Biochemist: The target is the UPF0248 protein PAE2518 from Pyrobaculum: MKQIFNKLKWTGKKAYFWYVSRGGAGGEEVASTDDVVEVGSEGLVIRVGSQERYIPYHRIVEIRLESGEVLLNRRK

The starting nanobody, numbered sequentially like the target, is: QVQLVETGGGLVQPGGSLRLSCTASGFTGIDLAEYWVRQAPGKGLEWLSGISGDGDTTSYARSVKGRFTISRDNAKNTLYLQMNSLQPDDTAVYFCVKLGRDPVTGRLYQYWGQGTQVTVSS

Predicted complex (target, then binder):
């Protein structure tokens, strides 16, 4: 997981990812790799408005390139 | 209320062409990306093509590259998919998808249309 996000940062490709969250529709929220503050060993720090949020990698269920191409889907 | 409405589906013979339209209404956020996705009978969702919110980046799945063209008319809030050289394997329900950002909260939202049926058969 960490290597996927580091590769996206290195190549400059934008992506979107979905993670399990009680505040989201259907129990999920979506975020942009442009909002990632830190790529950690076990999760991401992302910016949401004026706040930061920690997202463990195990909560991430889908990653898509900006164009919509799916890099990872482990929901089903 | 954000609504996406797909039109342009129908019955077409193999080798034929269709143009799908997706008209958005009620969207007030920042457009990040728009996609076409399909679901064939008994199968999962298949991403086909996408366009970035600024229109500068387009991409295609290998199964449709060279046959399908994504485009957008911002004045009409309408996304298009031109589909050429259609084959029976292209039979599916086609959905448009919009990914937007609320500029106040910074949160992202995904919106789906209801879908339009495309059937390719002799």
């Amino acid at each position: 997981m960490k290597q996927i996000f580091n590769k996206l940062k290195w190549t400059g490709k934008k992506a979107y990812f979905w993670y399990v969250s009680r505040g989201g529709a259907g129990g999920e929220e979506v975020a942009s790799t442009d909002d990632v503050v830190e790529v950690g060993s076990e999760g991401l720090v992302i910016r949401v408005g004026s706040q930061e949020r920690y997202i463990p990698y195990h909560r991430i269920v889908e990653i898509r390139l900006e164009s919509g191409e799916v890099l990872l889907n482990r929901r089903k | 209320q954000v609504q996406l409405v797909e039109t342009g589906g129908g019955l077409v013979q193999p080798g034929g062409s269709l143009r799908l339209s997706c008209t958005a209404s009620g969207f007030t956020g920042i457009d990040l990306a728009e996609y076409w996705v399909r679901q064939a009978p008994g199968k999962g969702l298949e991403w086909l093509s996408g366009i970035s919110g600024d229109g500068d980046t387009t991409s295609y799945a290998r199964s449709v590259k060279g046959r399908f063209t994504i485009s957008r008319d911002n004045a009409k809030n309408t996304l298009y998919l031109q589909m050429n050289s259609l084959q029976p394997d292209d039979t599916a329900v086609y959905f448009c998808v919009k990914l937007g950002r609320d500029p106040v909260t910074g949160r992202l939202y995904q919106y789906w249309g209801q879908g339009t049926q495309v059937t390719v058969s002799s």

Structural biologist: Every structure and outcome here is a computed prediction, with nothing measured in a lab.

Biochemist: Does R107Y+Q110M undermine what the starting design does well?

Structural biologist: Yes, predicted binding weakens. Binder Arg107 originally forms a salt bridge with target Glu29, while binder Gln110 rests on target Trp18 and hydrogen-bonds to target Arg64. The variant cannot be placed reliably, perhaps because it gives up both polar interactions.

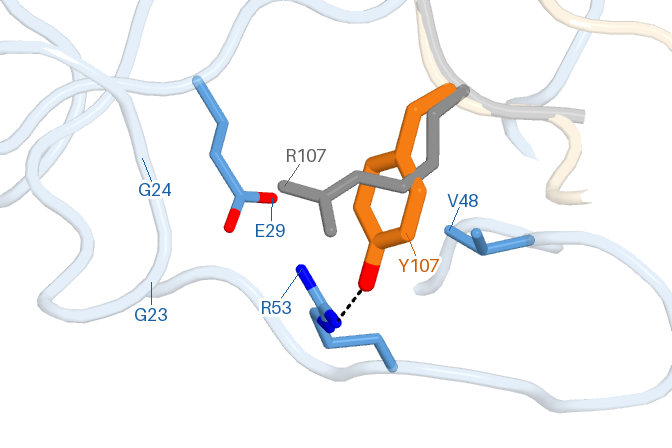
R107Y is shown with the old side chain gray, the new one orange, and target residues including Glu29, Val48 and Arg53 blue. In every panel, a dashed line is a polar contact in that particular model; a bond that most other predictions lack is treated as absent in the text.

Biochemist: Does Y35M+S59Q improve on the starting design?

Structural biologist: No, predicted binding declines sharply, leaving no dependable pose. Binder Tyr35 lies against target Ser67 and Gly68, while binder Ser59 only grazes that serine. Losing the ring may matter, but either change could be responsible.

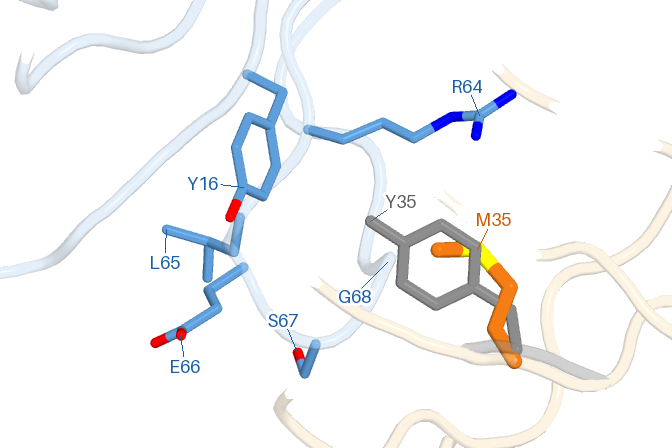
Y35M is overlaid on the earlier pose, near target Arg64, Ser67 and Gly68.

Biochemist: Could G50T cost the binder some grip?

Structural biologist: Yes, the modelled grip loosens and the pose becomes uncertain. Binder Gly50, in CDR2, shares a backbone hydrogen bond with target Ser67. A branched side chain may obstruct that close approach.

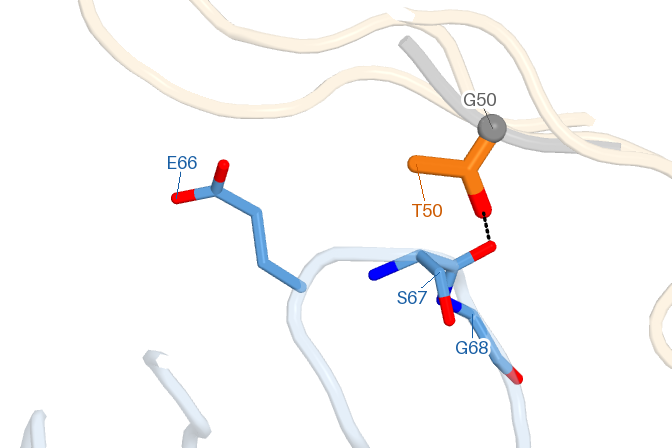
G50T is shown beside target Glu66, Ser67 and Gly68.

Biochemist: Does G50R+Q110Y improve affinity?

Structural biologist: No, predicted affinity drops steeply, with no trustworthy pose. Bulkier residues might crowd binder position 50 against target Ser67 and position 110 against target Trp18 and Arg64, though their effects cannot be separated.

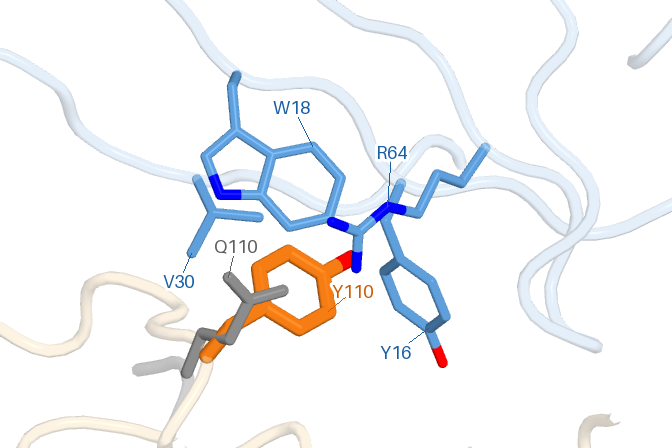
Q110Y is overlaid on the earlier pose, near target Trp18 and Arg64.

Biochemist: What does L108I do to binding strength?

Structural biologist: Predicted strength increases, making this the working design. Binder Ile108, in CDR3, covers target Tyr16, Val30, Ala31 and Ser32 just as leucine does, while binder Leu99 trades target Val30 for Trp18. Branching nearer the backbone may improve the hydrophobic fit.

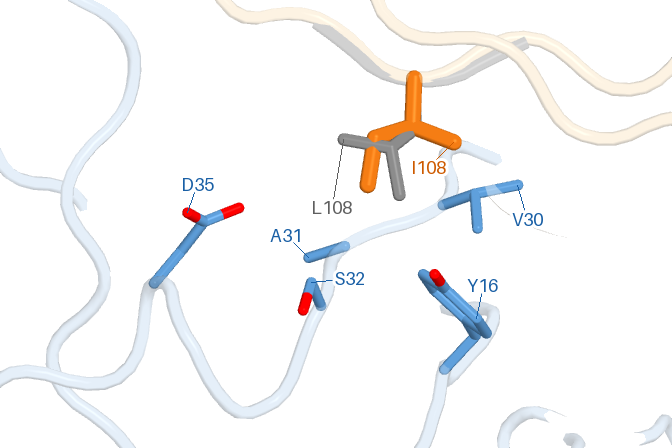
L108I is shown with target Tyr16, Val30, Ala31 and Ser32.

Biochemist: With E34N+G106K, does binding drop?

Structural biologist: No, it is predicted to climb, and both changes are kept. Binder Gly106 only brushes target Gly49, whereas lysine lies against both Val48 and Gly49, plausibly using its long hydrocarbon stem. Binder position 34 makes no consistent contact either way, but could contribute indirectly.

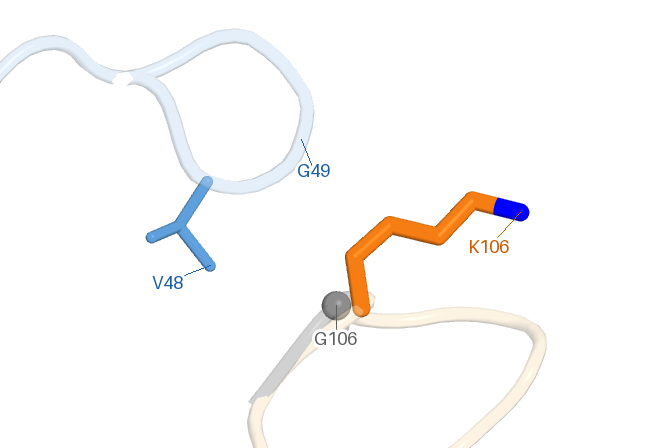
G106K is shown with target Val48 and Gly49.

Biochemist: Does T57S undermine the working design?

Structural biologist: No, it keeps pace in the prediction, but is not adopted. Binder Thr57 skims target Glu66 and Ser67, and serine skims only Ser67, so little contact changes.

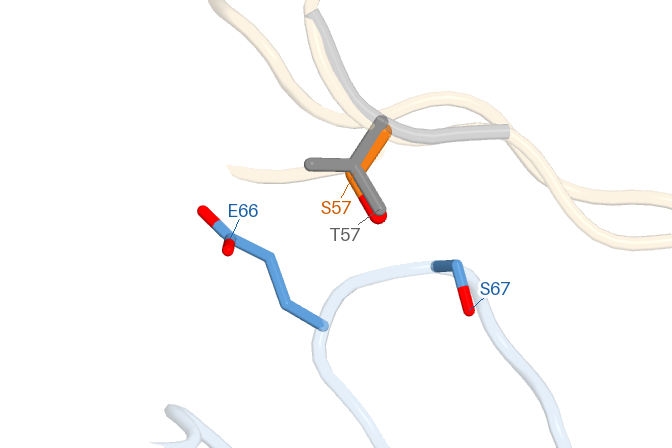
T57S is shown with target Glu66 and Ser67.

Biochemist: Is binding improved with Y35H+D56S?

Structural biologist: No, predicted binding is on a par, so the working design stands. Binder His35 loses most of tyrosine's packing against target Arg64, Ser67 and Gly68, and binder position 56 has no steady partner. Binder Ala33 gains contact with target Tyr16, while binder Arg107 loses its bridge to target Glu29. Gains and losses may cancel.

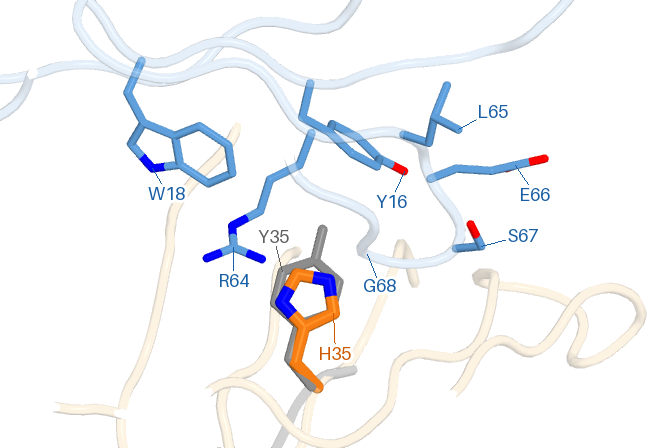
Y35H is shown near target Arg64, Ser67 and Gly68.

Biochemist: Could S52F loosen the grip?

Structural biologist: Yes, the predicted grip loosens greatly. Binder Ser52 sits against target Glu66, and phenylalanine reaches target Ser67 as well. Despite the added contact, a large nonpolar ring probably suits this polar loop poorly.

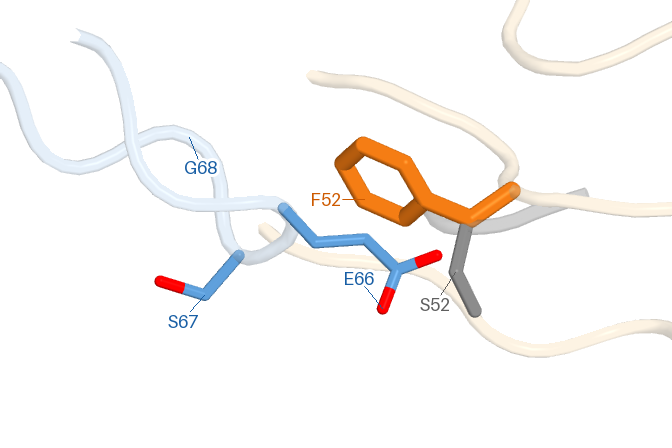
S52F is shown with target Glu66, Ser67 and Gly68.

Biochemist: Does K106G+I108L raise affinity?

Structural biologist: No, computed affinity falls a long way. These reversions remove binder Lys106's contacts with target Val48 and Gly49, and binder Leu99 returns from target Trp18 to Val30. That supports keeping the pair, without showing which matters more.

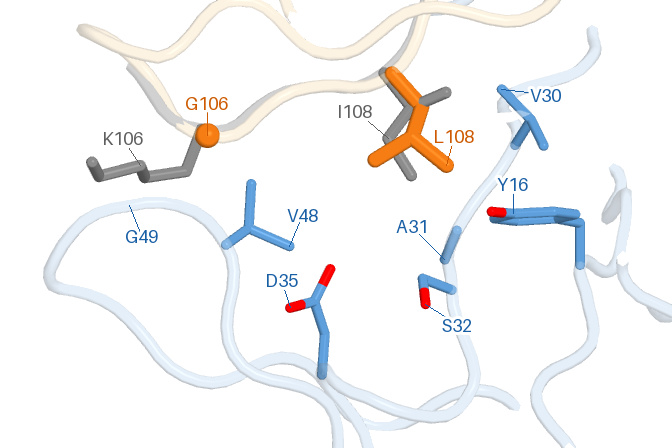
K106G+I108L is shown with target Tyr16, Val30, Val48 and Gly49.

Biochemist: How does D31R+T57S affect binding strength?

Structural biologist: Predicted strength increases, and both changes join the working design. Binder Ser57 now settles against target Ser67, and binder Ser59 gains hydrogen bonds to the backbone of target Ser67 and Glu69. Binder Ala33 meets target Tyr16, although binder Gln110 loses its packing against target Trp18. Since T57S alone is neutral, D31R appears to contribute, perhaps indirectly, as neither residue at binder position 31 steadily touches the target.

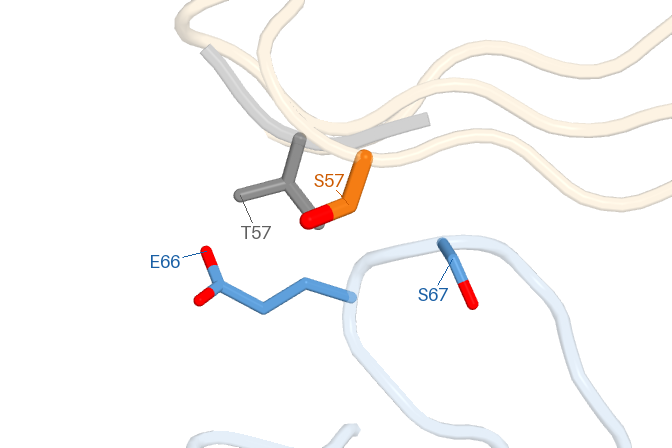
T57S is shown beside target Glu66 and Ser67.

Biochemist: Does binding drop with R101D+R107L?

Structural biologist: Yes, predicted binding plunges, and no reliable pose emerges. Binder Arg101 pairs with target Asp35, so aspartate could turn attraction into repulsion. Binder Arg107, now against target Val48 and near the like-charged Arg53, is replaced too, so the blame is uncertain.

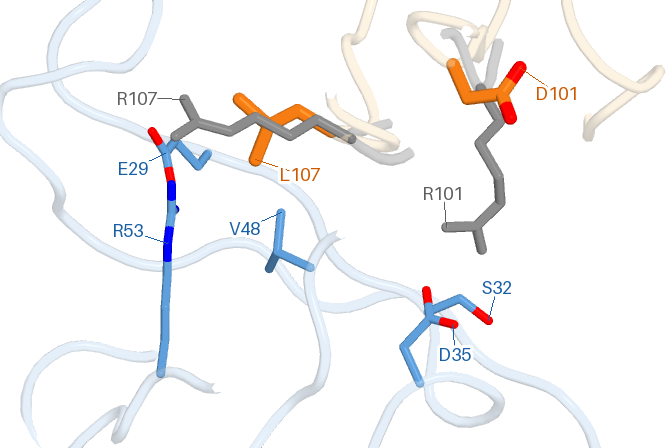
R101D+R107L is shown with target Asp35, Val48 and Arg53.

Biochemist: Does S57T+Q110A undermine the working design?

Structural biologist: Yes, severely, according to the prediction. Binder Ala110 cannot make glutamine's hydrogen bond to target Trp18. Binder Thr57 only grazes target Ser67, and binder Ser59 loses its hydrogen bonds to that loop. Both sites may contribute.

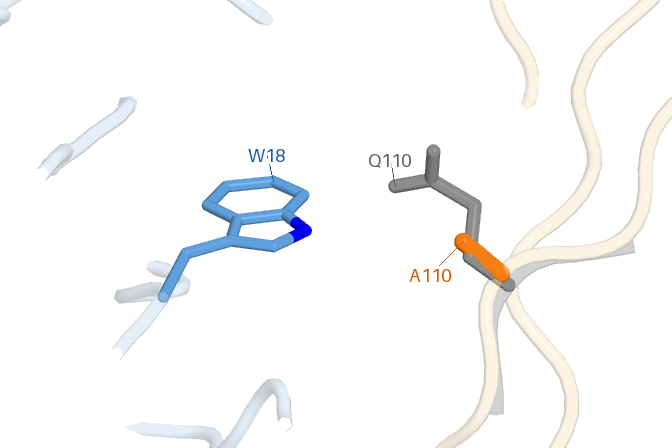
Q110A is shown with target Trp18.

Biochemist: Does the R101K variant bind better?

Structural biologist: No, predicted binding declines. Binder Lys101 keeps the salt bridge to target Asp35, so the contacts do not explain the loss. Arginine's broad, flat charged group may offer better geometry.

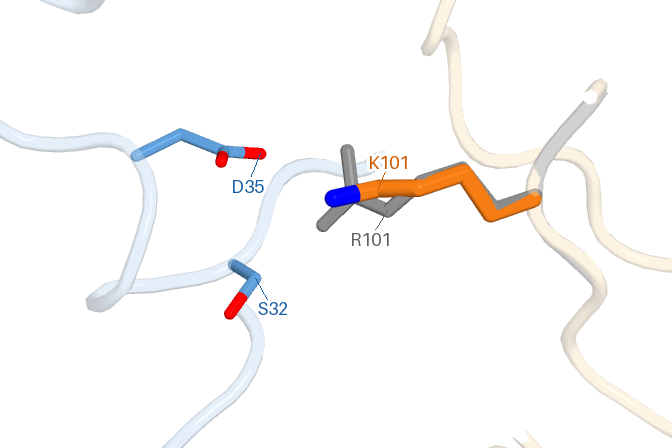
R101K is shown with target Ser32 and Asp35.

Biochemist: Could Q110F cost some grip?

Structural biologist: Yes, the modelled grip is far weaker. Binder Phe110 presses against target Trp18 and Val30 but gives up the hydrogen bond to Trp18. Binder Leu32 also loses contact with target Tyr16, and binder Ser57 and Ser59 each lose an interaction with target Ser67, suggesting that the ring shifts the wider interface.

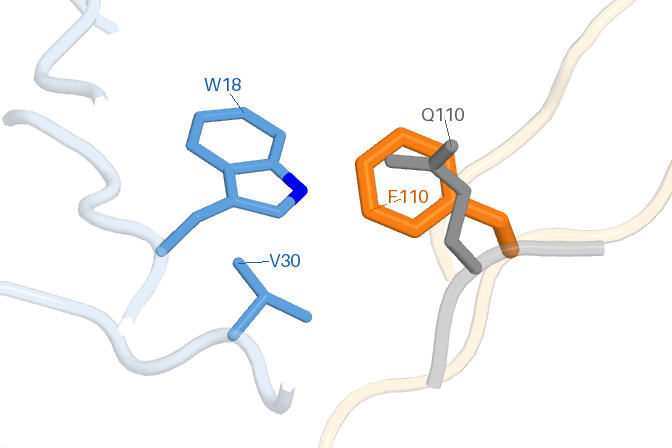
Q110F is shown with target Trp18 and Val30.

Biochemist: Does S59V improve affinity?

Structural biologist: No, expected affinity drops sharply. Binder Val59 still touches target Ser67 and Glu69, but serine's hydrogen bonds to their backbone disappear. Valine lacks a hydroxyl, and its branching may also hold the two backbones apart.

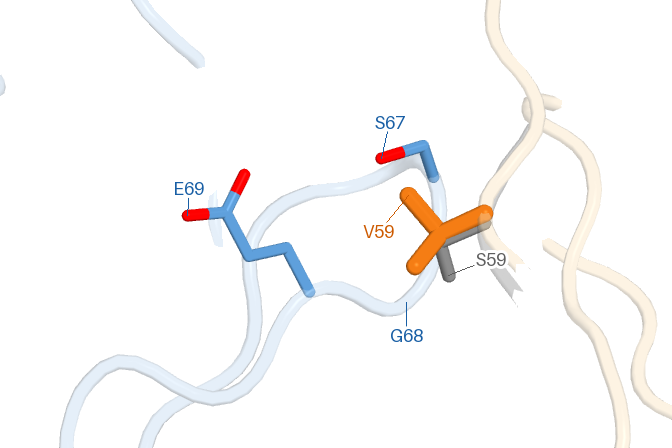
S59V is shown with target Ser67, Gly68 and Glu69.

Biochemist: What is the impact of G50P+L99F?

Structural biologist: Predicted binding strength decreases greatly, with no convincing pose. Proline could distort the binder's backbone where Gly50 skims target Ser67, and phenylalanine could overfill the space binder Leu99 occupies against target Tyr16 and Trp18. Neither effect is isolated.

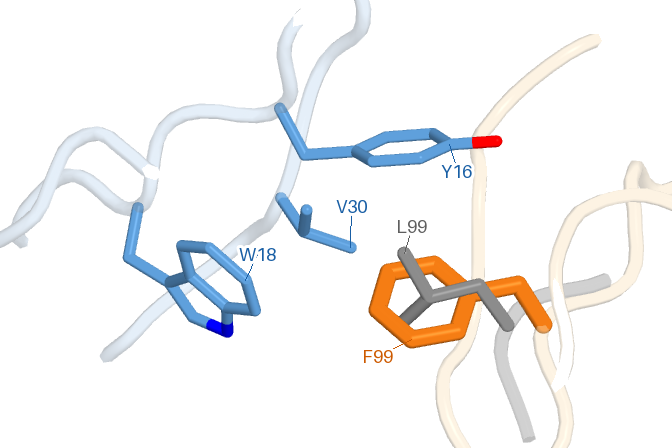
L99F is shown with target Tyr16, Trp18 and Val30.

Biochemist: And with I51R+I108H, does binding drop?

Structural biologist: Yes, predicted binding drops heavily, and the binder's placement is unresolved. Binder Ile51 hardly reaches target Glu66 and Ser67, so arginine might instead disturb the nanobody's own packing. Binder His108 may also be too polar for the patch around target Tyr16 and Val30.

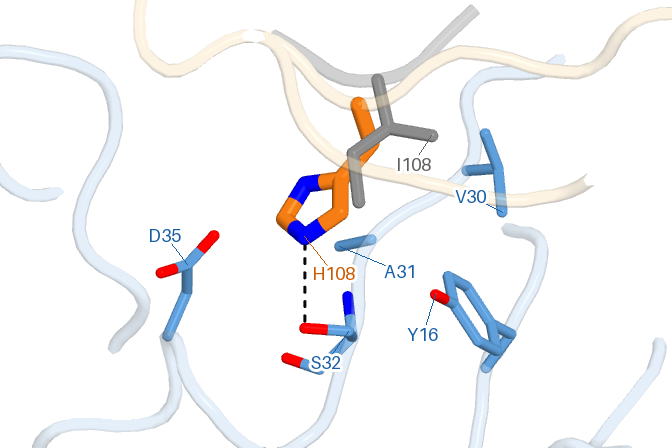
I108H is shown with target Tyr16, Val30, Ala31 and Ser32.

Biochemist: Which design comes out best overall?

Structural biologist: The one carrying D31R+E34N+T57S+G106K+L108I, which has a confidently modelled interface and is predicted to bind far better than the start: QVQLVETGGGLVQPGGSLRLSCTASGFTGIRLANYWVRQAPGKGLEWLSGISGDGDSTSYARSVKGRFTISRDNAKNTLYLQMNSLQPDDTAVYFCVKLGRDPVTKRIYQYWGQGTQVTVSS

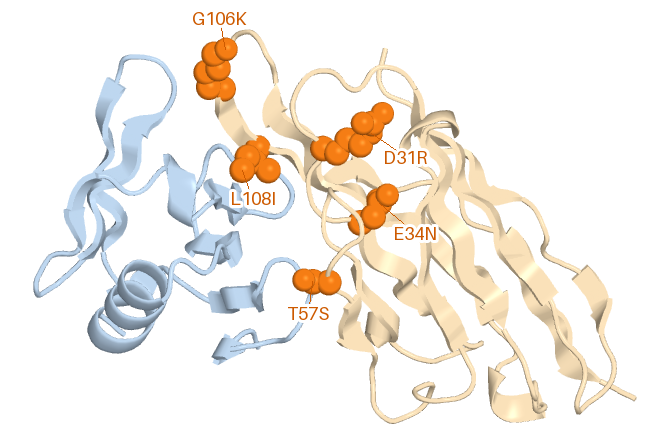
The final complex shows the target in pale blue, the binder in pale orange, and side chains that differ from the start as orange spheres.

Biochemist: What does this target want from a binder?

Structural biologist: The predictions favor aliphatic side chains on the target's strands, with binder Leu99 against target Tyr16 and Trp18, and binder Ile108 against target Tyr16 and Val30 through Ser32. Around them, they favor binder Arg101 for the salt bridge to target Asp35 and binder Gln110 for the hydrogen bond to target Trp18. Binder Lys106 adds contact at target Gly49, though its benefit is not separated from that of binder Asn34.

Along the target's Glu66 to Glu69 loop, they favor small binder residues that allow close approach and hydrogen bonding: Gly50, Ser52, Ser59, and Ser57 in company with Arg31. They disfavor threonine at binder position 50, phenylalanine at 52 or 110, valine at 59, and even lysine at 101. In these models, extra bulk is a poor substitute for a well-placed polar group.